The target is a zinc ribbon domain-containing protein from Burkholderiales.

Target sequence: MAVGIAAVVSCMGGESKPGASEKTPEQLAAEEAACKADLQCWGDKNLIRATFACVPEVERQAKYSHKWIDGTLEPKFERFRWANKEHSVLTYLGDKVQFQNGFGAYQNVSYQCDYDPVAGKVLAVRTAAGRL

Starting minibinder sequence: DEELRKELARRYLIFFYNLFEKYEKGETSAKTSEEFFELADRLFGGNHSPIEKEAFEEAKAEFRVLFEEYMAAAA

All structures and binding outcomes here are computed predictions rather than measurements.

Problem: Y17, in the binder's first helix, rests against the target's I48, T51 and F52. If Y17E goes in, is the predicted complex more or less stable?

Solution: Far less stable, and the model cannot place the binder reliably. A charged carboxylate is probably a poor substitute for a ring on this largely nonpolar patch. The starting sequence remains the working design.

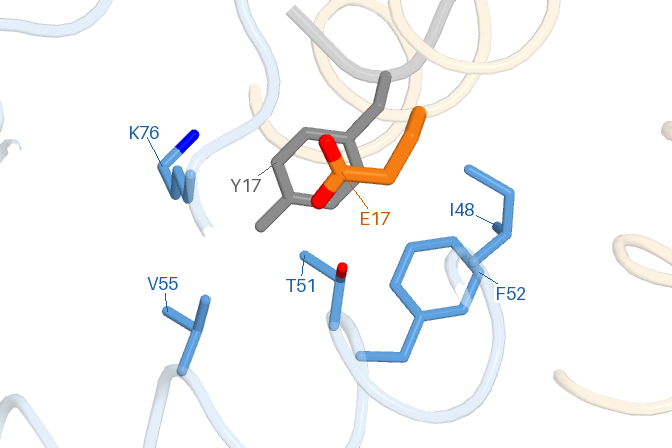
Y17E near the target's I48, T51 and F52, with the old side chain gray, the new one orange and target residues blue. Each close-up shows one of several predicted models, with close polar atoms joined by dashes; only those that persist from model to model count as bonds in the text.

Problem: The binder's R10, also in the first helix, lies against the target's D44 and forms a salt bridge with it. Is R10K predicted to disrupt binding?

Solution: No, it enhances predicted binding, and K10 enters the working design. Lysine keeps both the packing and the salt bridge, so the contacts do not explain its advantage.

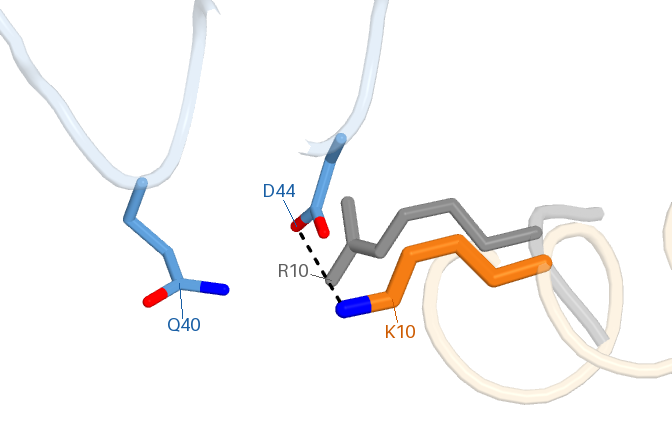
R10K beside the target's Q40 and D44.

Problem: E38, in the binder's second helix, has no lasting contact with the target. If we introduce E38D, does predicted binding go down?

Solution: No, it holds steady. Aspartate keeps the charge and likewise stays clear of the target, which probably explains the indifference. E38 stays.

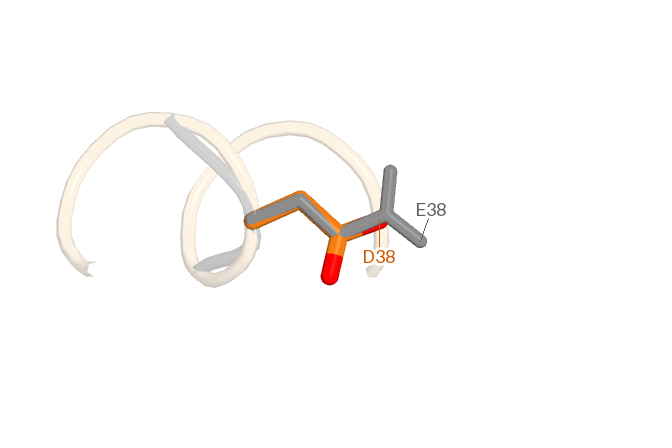
E38D, with the old binder laid onto the new pose and no target residue close enough to draw.

Problem: The binder's L13 touches the target's I48, while L66, in the third helix, touches I48 and R49. With L13F and L66W together, is the modelled complex more or less stable?

Solution: Far less stable, with no dependable binding arrangement. The larger rings may crowd the space around I48, though this step cannot show which edit is responsible. Both leucines stay.

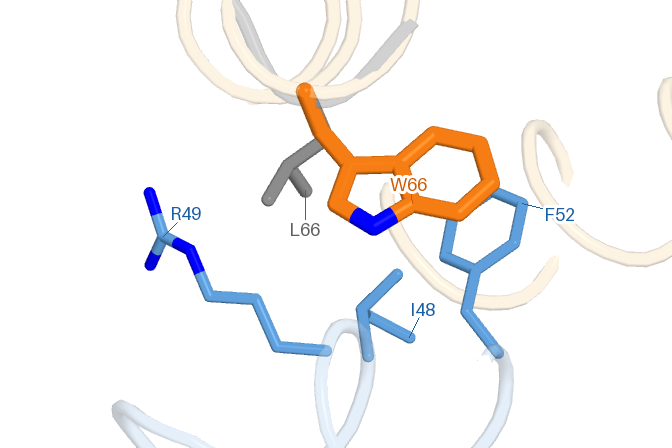
L66W laid onto the earlier pose, near the target's I48, R49 and F52.

Problem: I14, in the binder's first helix, nestles against the target's L47, L73, E74 and P75. Would I14D disrupt binding in the model?

Solution: Yes, predicted binding is severely disrupted. D14 reaches only L73 and P75. A short acid probably pays a price for being among nonpolar groups and close to the negative E74. I14 is retained.

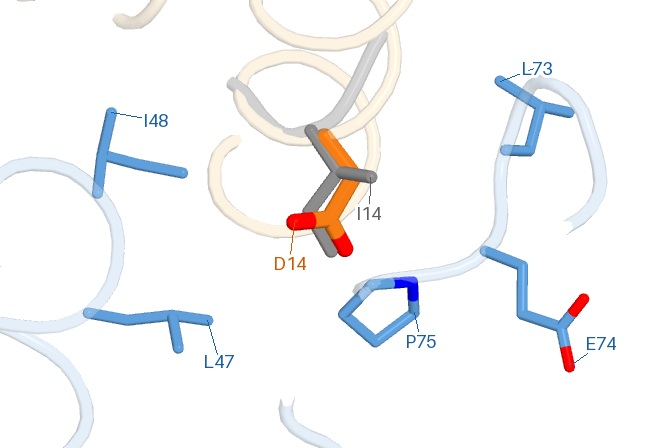
I14D among the target's L47, L73, E74 and P75.

Problem: F63, in the binder's third helix, meets the target's I48 and F52. If we make F63V, does predicted binding go down?

Solution: Yes, it drops sharply. V63 has no consistent target contact, and the binder's F15 also loses touch with the target's L73. Valine is hydrophobic but apparently too short to span the gap, so F63 stays.

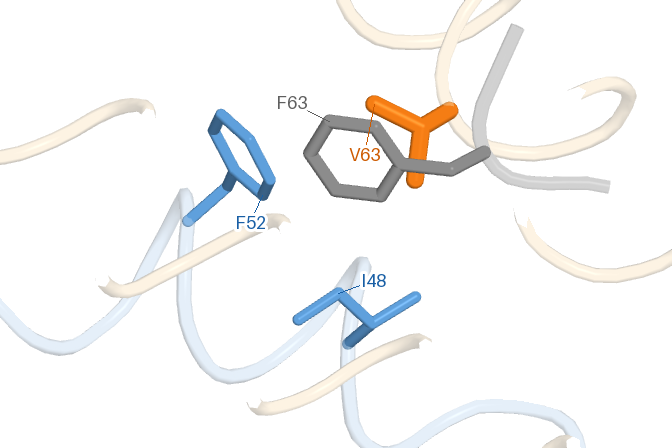
F63V opposite the target's I48 and F52.

Problem: K31 sits in a binder loop, without regular contact with the target. Does K31L make the predicted complex more or less stable?

Solution: Less stable. L31 makes no regular contact either, and although the binder's K25 gains a salt bridge to the target's E59, the contacts leave the decline unexplained. The edit is dropped.

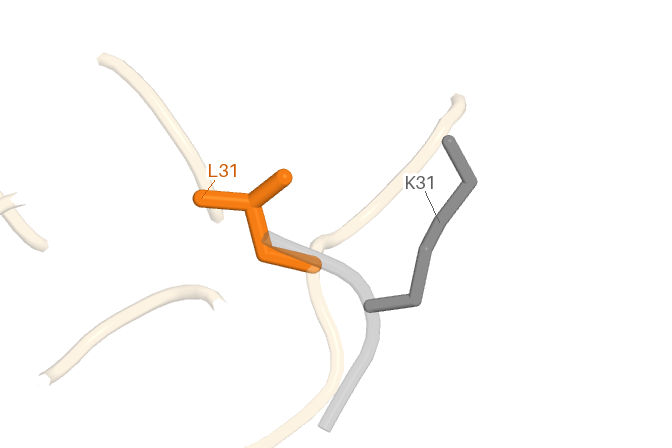
K31L, with no target residue near enough to show.

Problem: Back at the binder's F63, which lies on the target's I48 and F52, would F63L disrupt predicted binding?

Solution: Yes, badly. L63 holds F52 but loses I48, and a new contact between the binder's L66 and F52 does not compensate. Together with valine, this suggests that the position needs the reach and broad face of a ring. F63 remains.

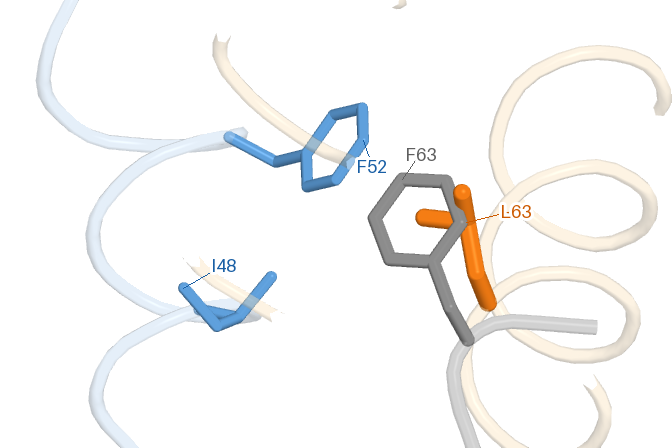
F63L facing the target's I48 and F52.

Problem: In the binder's third helix, L66 touches the target's I48 and R49, and Y70 touches F52. If we introduce L66I and Y70H, does predicted binding go down?

Solution: No, it goes up, and both edits join K10 in the working design. I66 adds F52 to its contacts and H70 keeps F52, while the binder's Y17 lets go of I48. The pair may fit more closely around F52, but neither edit can be credited alone.

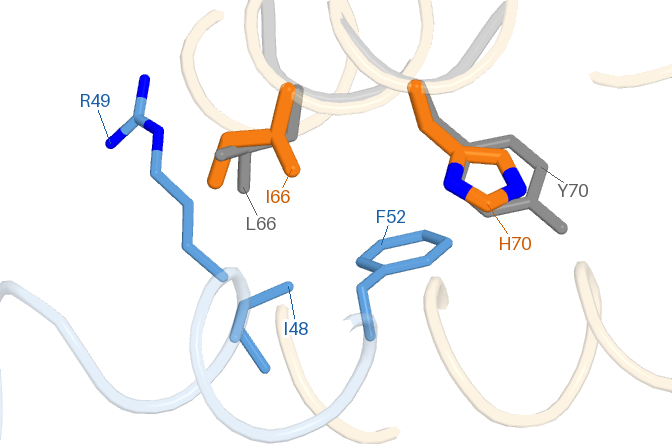
L66I and Y70H beside the target's I48, R49 and F52.

Problem: The binder's L13 leans on the target's I48, and I66 now covers I48, R49 and F52. With L13Y and I66M, is the computed complex more or less stable?

Solution: Far less stable, and the binder's placement becomes uncertain. Both steps that put a ring at position 13 fare badly, hinting at limited room, but each also changes position 66. Neither edit is kept.

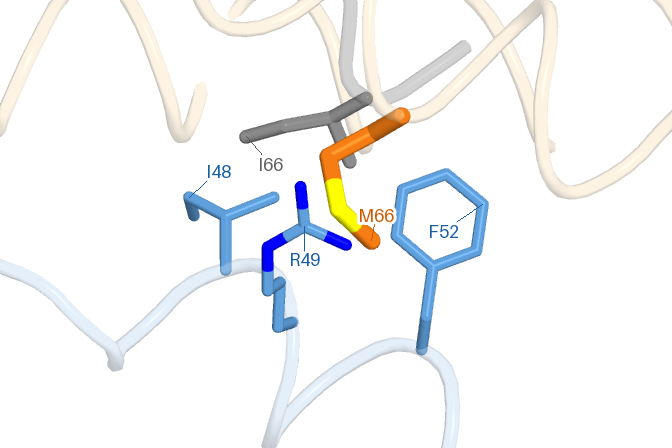
I66M near the target's I48, R49 and F52.

Problem: In the working design, Y17 contacts the target's T51 and F52. Is Y17T expected to disrupt binding?

Solution: Yes, predicted binding suffers greatly. The binder shifts, T17 touches I48 and F52, and the binder's K25 pairs with the target's E59. Threonine offers a hydroxyl but probably cannot fill the space the ring leaves. Y17 stays.

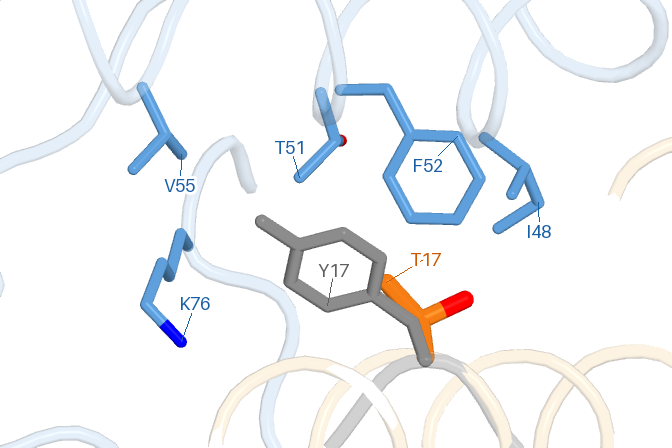
Y17T by the target's I48, T51 and F52.

Problem: E62, in the binder's third helix, only grazes the target's K45. If we make E62N, does modelled binding go down?

Solution: No, it stays about level. N62 has no persistent target contact, so the brush between opposite charges seems to contribute little. The working design keeps E62.

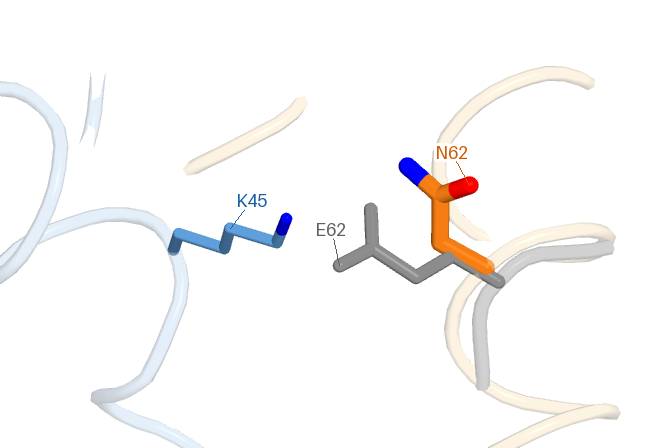
E62N near the target's K45.

Problem: N18, in the binder's first helix, hydrogen-bonds to the backbone of the target's loop residues G71 and T72. Does N18Y leave the predicted complex more or less stable?

Solution: About equally stable. Y18 gives up the hydrogen bonds and rests on T72. Either packing offsets their loss or they add little to begin with. N18 is retained.

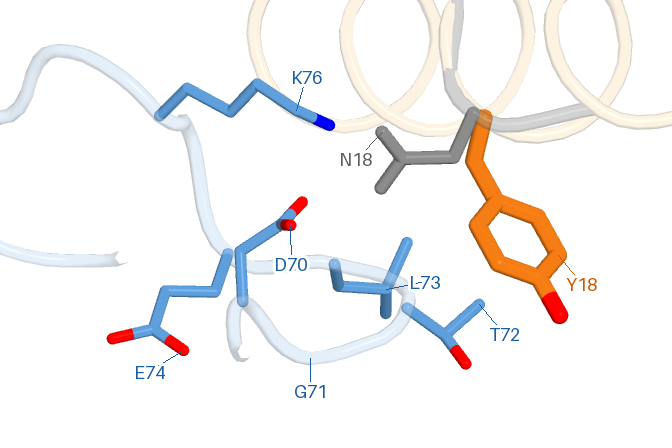
N18Y along the target's loop at G71, T72 and L73.

Problem: The binder's I14 touches the target's L73, E74 and P75, and its H70 touches F52. Would I14Y with H70V disrupt predicted binding?

Solution: Yes, it weakens. Y14 leaves L73, keeps E74 and P75, reaches I48 and K76, and hydrogen-bonds to the K76 backbone. V70 still meets F52, and the binder's Y17 regains I48. The added contacts bring no net gain, perhaps because L73 or the histidine ring matters more, but the edits cannot be separated. Both are discarded.

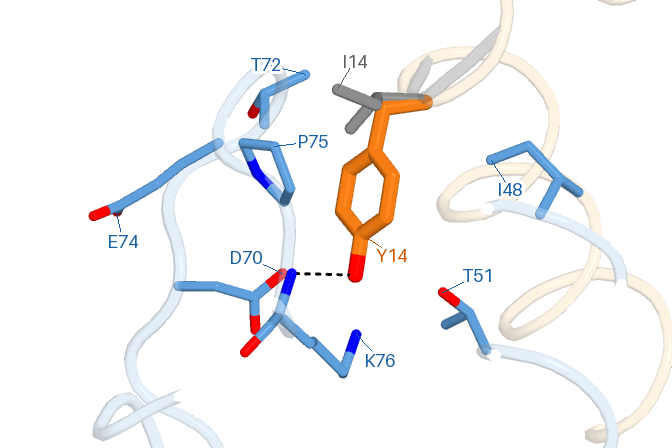
I14Y near the target's I48, E74, P75 and K76, with the old binder laid onto the new pose.

Problem: The binder's H70 sits against the target's F52. If we introduce H70D by itself, does predicted binding go down?

Solution: Yes, it drops. The aspartate still touches F52, but a small charged group is probably a poorer partner for that aromatic surface than a ring. H70 stays.

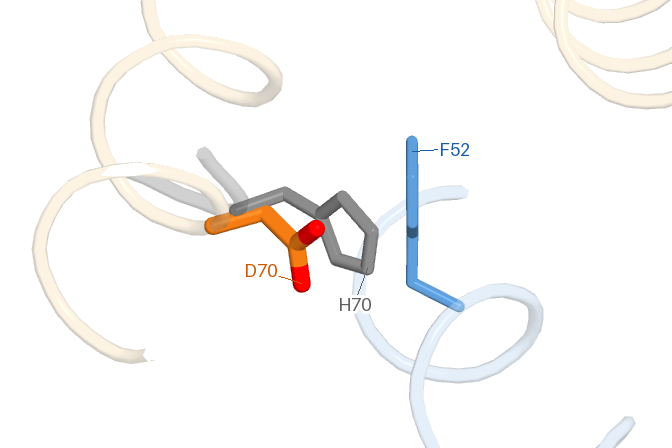
H70D next to the target's F52.

Problem: The binder's Y17 lies across the target's T51 and F52. With Y17H, is the modelled complex more or less stable?

Solution: Less stable, though the loss is milder than with glutamate or threonine. H17 touches I48, T51 and F52, while the binder's I14 trades the target's E74 for L47. The smaller, more polar ring may preserve only part of tyrosine's packing. Y17 remains.

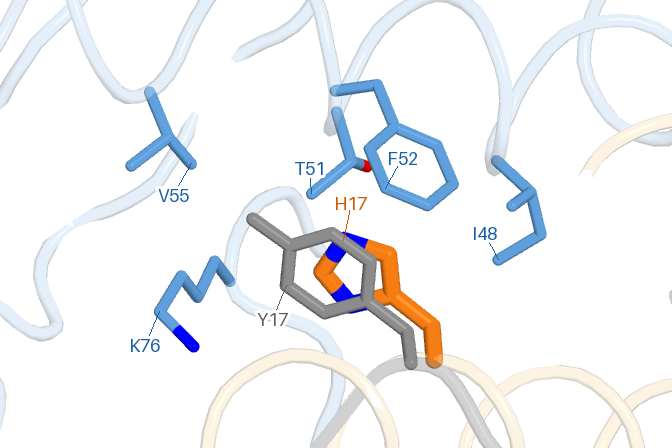
Y17H against the target's I48, T51 and F52.

Problem: The binder's I66 contacts the target's I48, R49 and F52. Would I66F disrupt binding as modelled?

Solution: Yes, predicted binding declines. F66 keeps I48 and R49 but loses F52, suggesting that a rigid ring fits this space less well than a compact branched chain. I66 is kept.

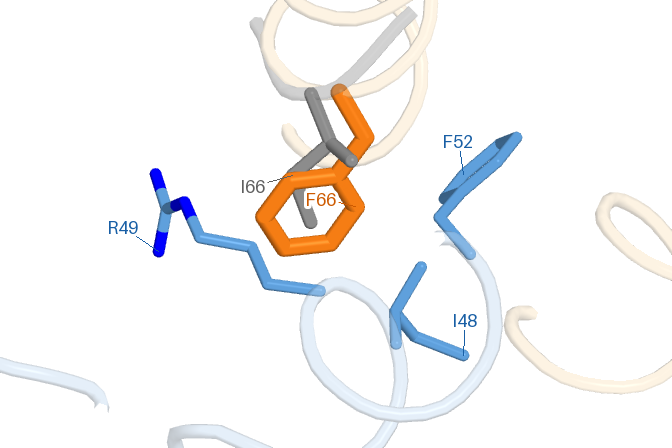
I66F among the target's I48, R49 and F52.

Problem: Consider again the binder's Y17, resting on the target's T51 and F52. If we make Y17L, does predicted binding go down?

Solution: Yes, steeply, even though L17 touches I48, T51 and F52. Hydrophobicity alone appears insufficient. With histidine the least damaging replacement, the position seems to prefer a flat aromatic ring. Y17 stays.

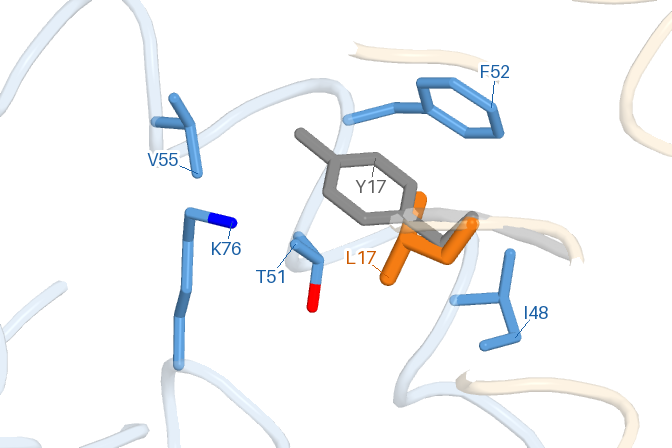
Y17L beside the target's I48, T51 and F52.

The best design overall carries R10K, L66I and Y70H. It is predicted to bind far better than the starting sequence, with a confidently modelled interface.

Final sequence: DEELRKELAKRYLIFFYNLFEKYEKGETSAKTSEEFFELADRLFGGNHSPIEKEAFEEAKAEFRVIFEEHMAAAA

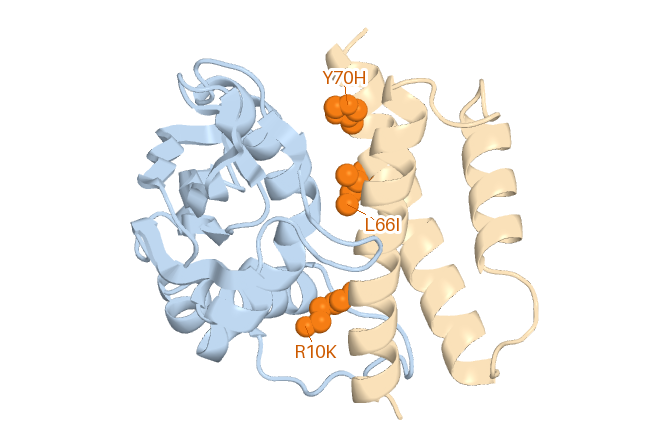
The final complex, with the target pale blue, the binder pale orange and the side chains that differ from the start as orange spheres.

The predictions favor a binder that covers the target's helical patch of I48, T51 and F52 with well-fitted side chains. Aromatic rings at binder positions 17 and 63 appear central, with tyrosine and phenylalanine the best of those tried. I66 and H70 are favored as a pair around F52, and nonpolar I14 suits the target's loop from L73 to P75. L13 and F20 add packing, though neither is tested alone.

Around this core, lysine is preferred to arginine at binder position 10, opposite the target's D44. The binder's E21 and E69 form modelled salt bridges with the target's K76 and R49, but their importance is untested. Positions 18, 38 and 62 tolerate the replacements tried.

The predictions argue against acids at binder positions 14, 17 and 70, smaller side chains at 17 and 63, phenylalanine at 66, leucine at 31, and enlarging 13 while also changing 66.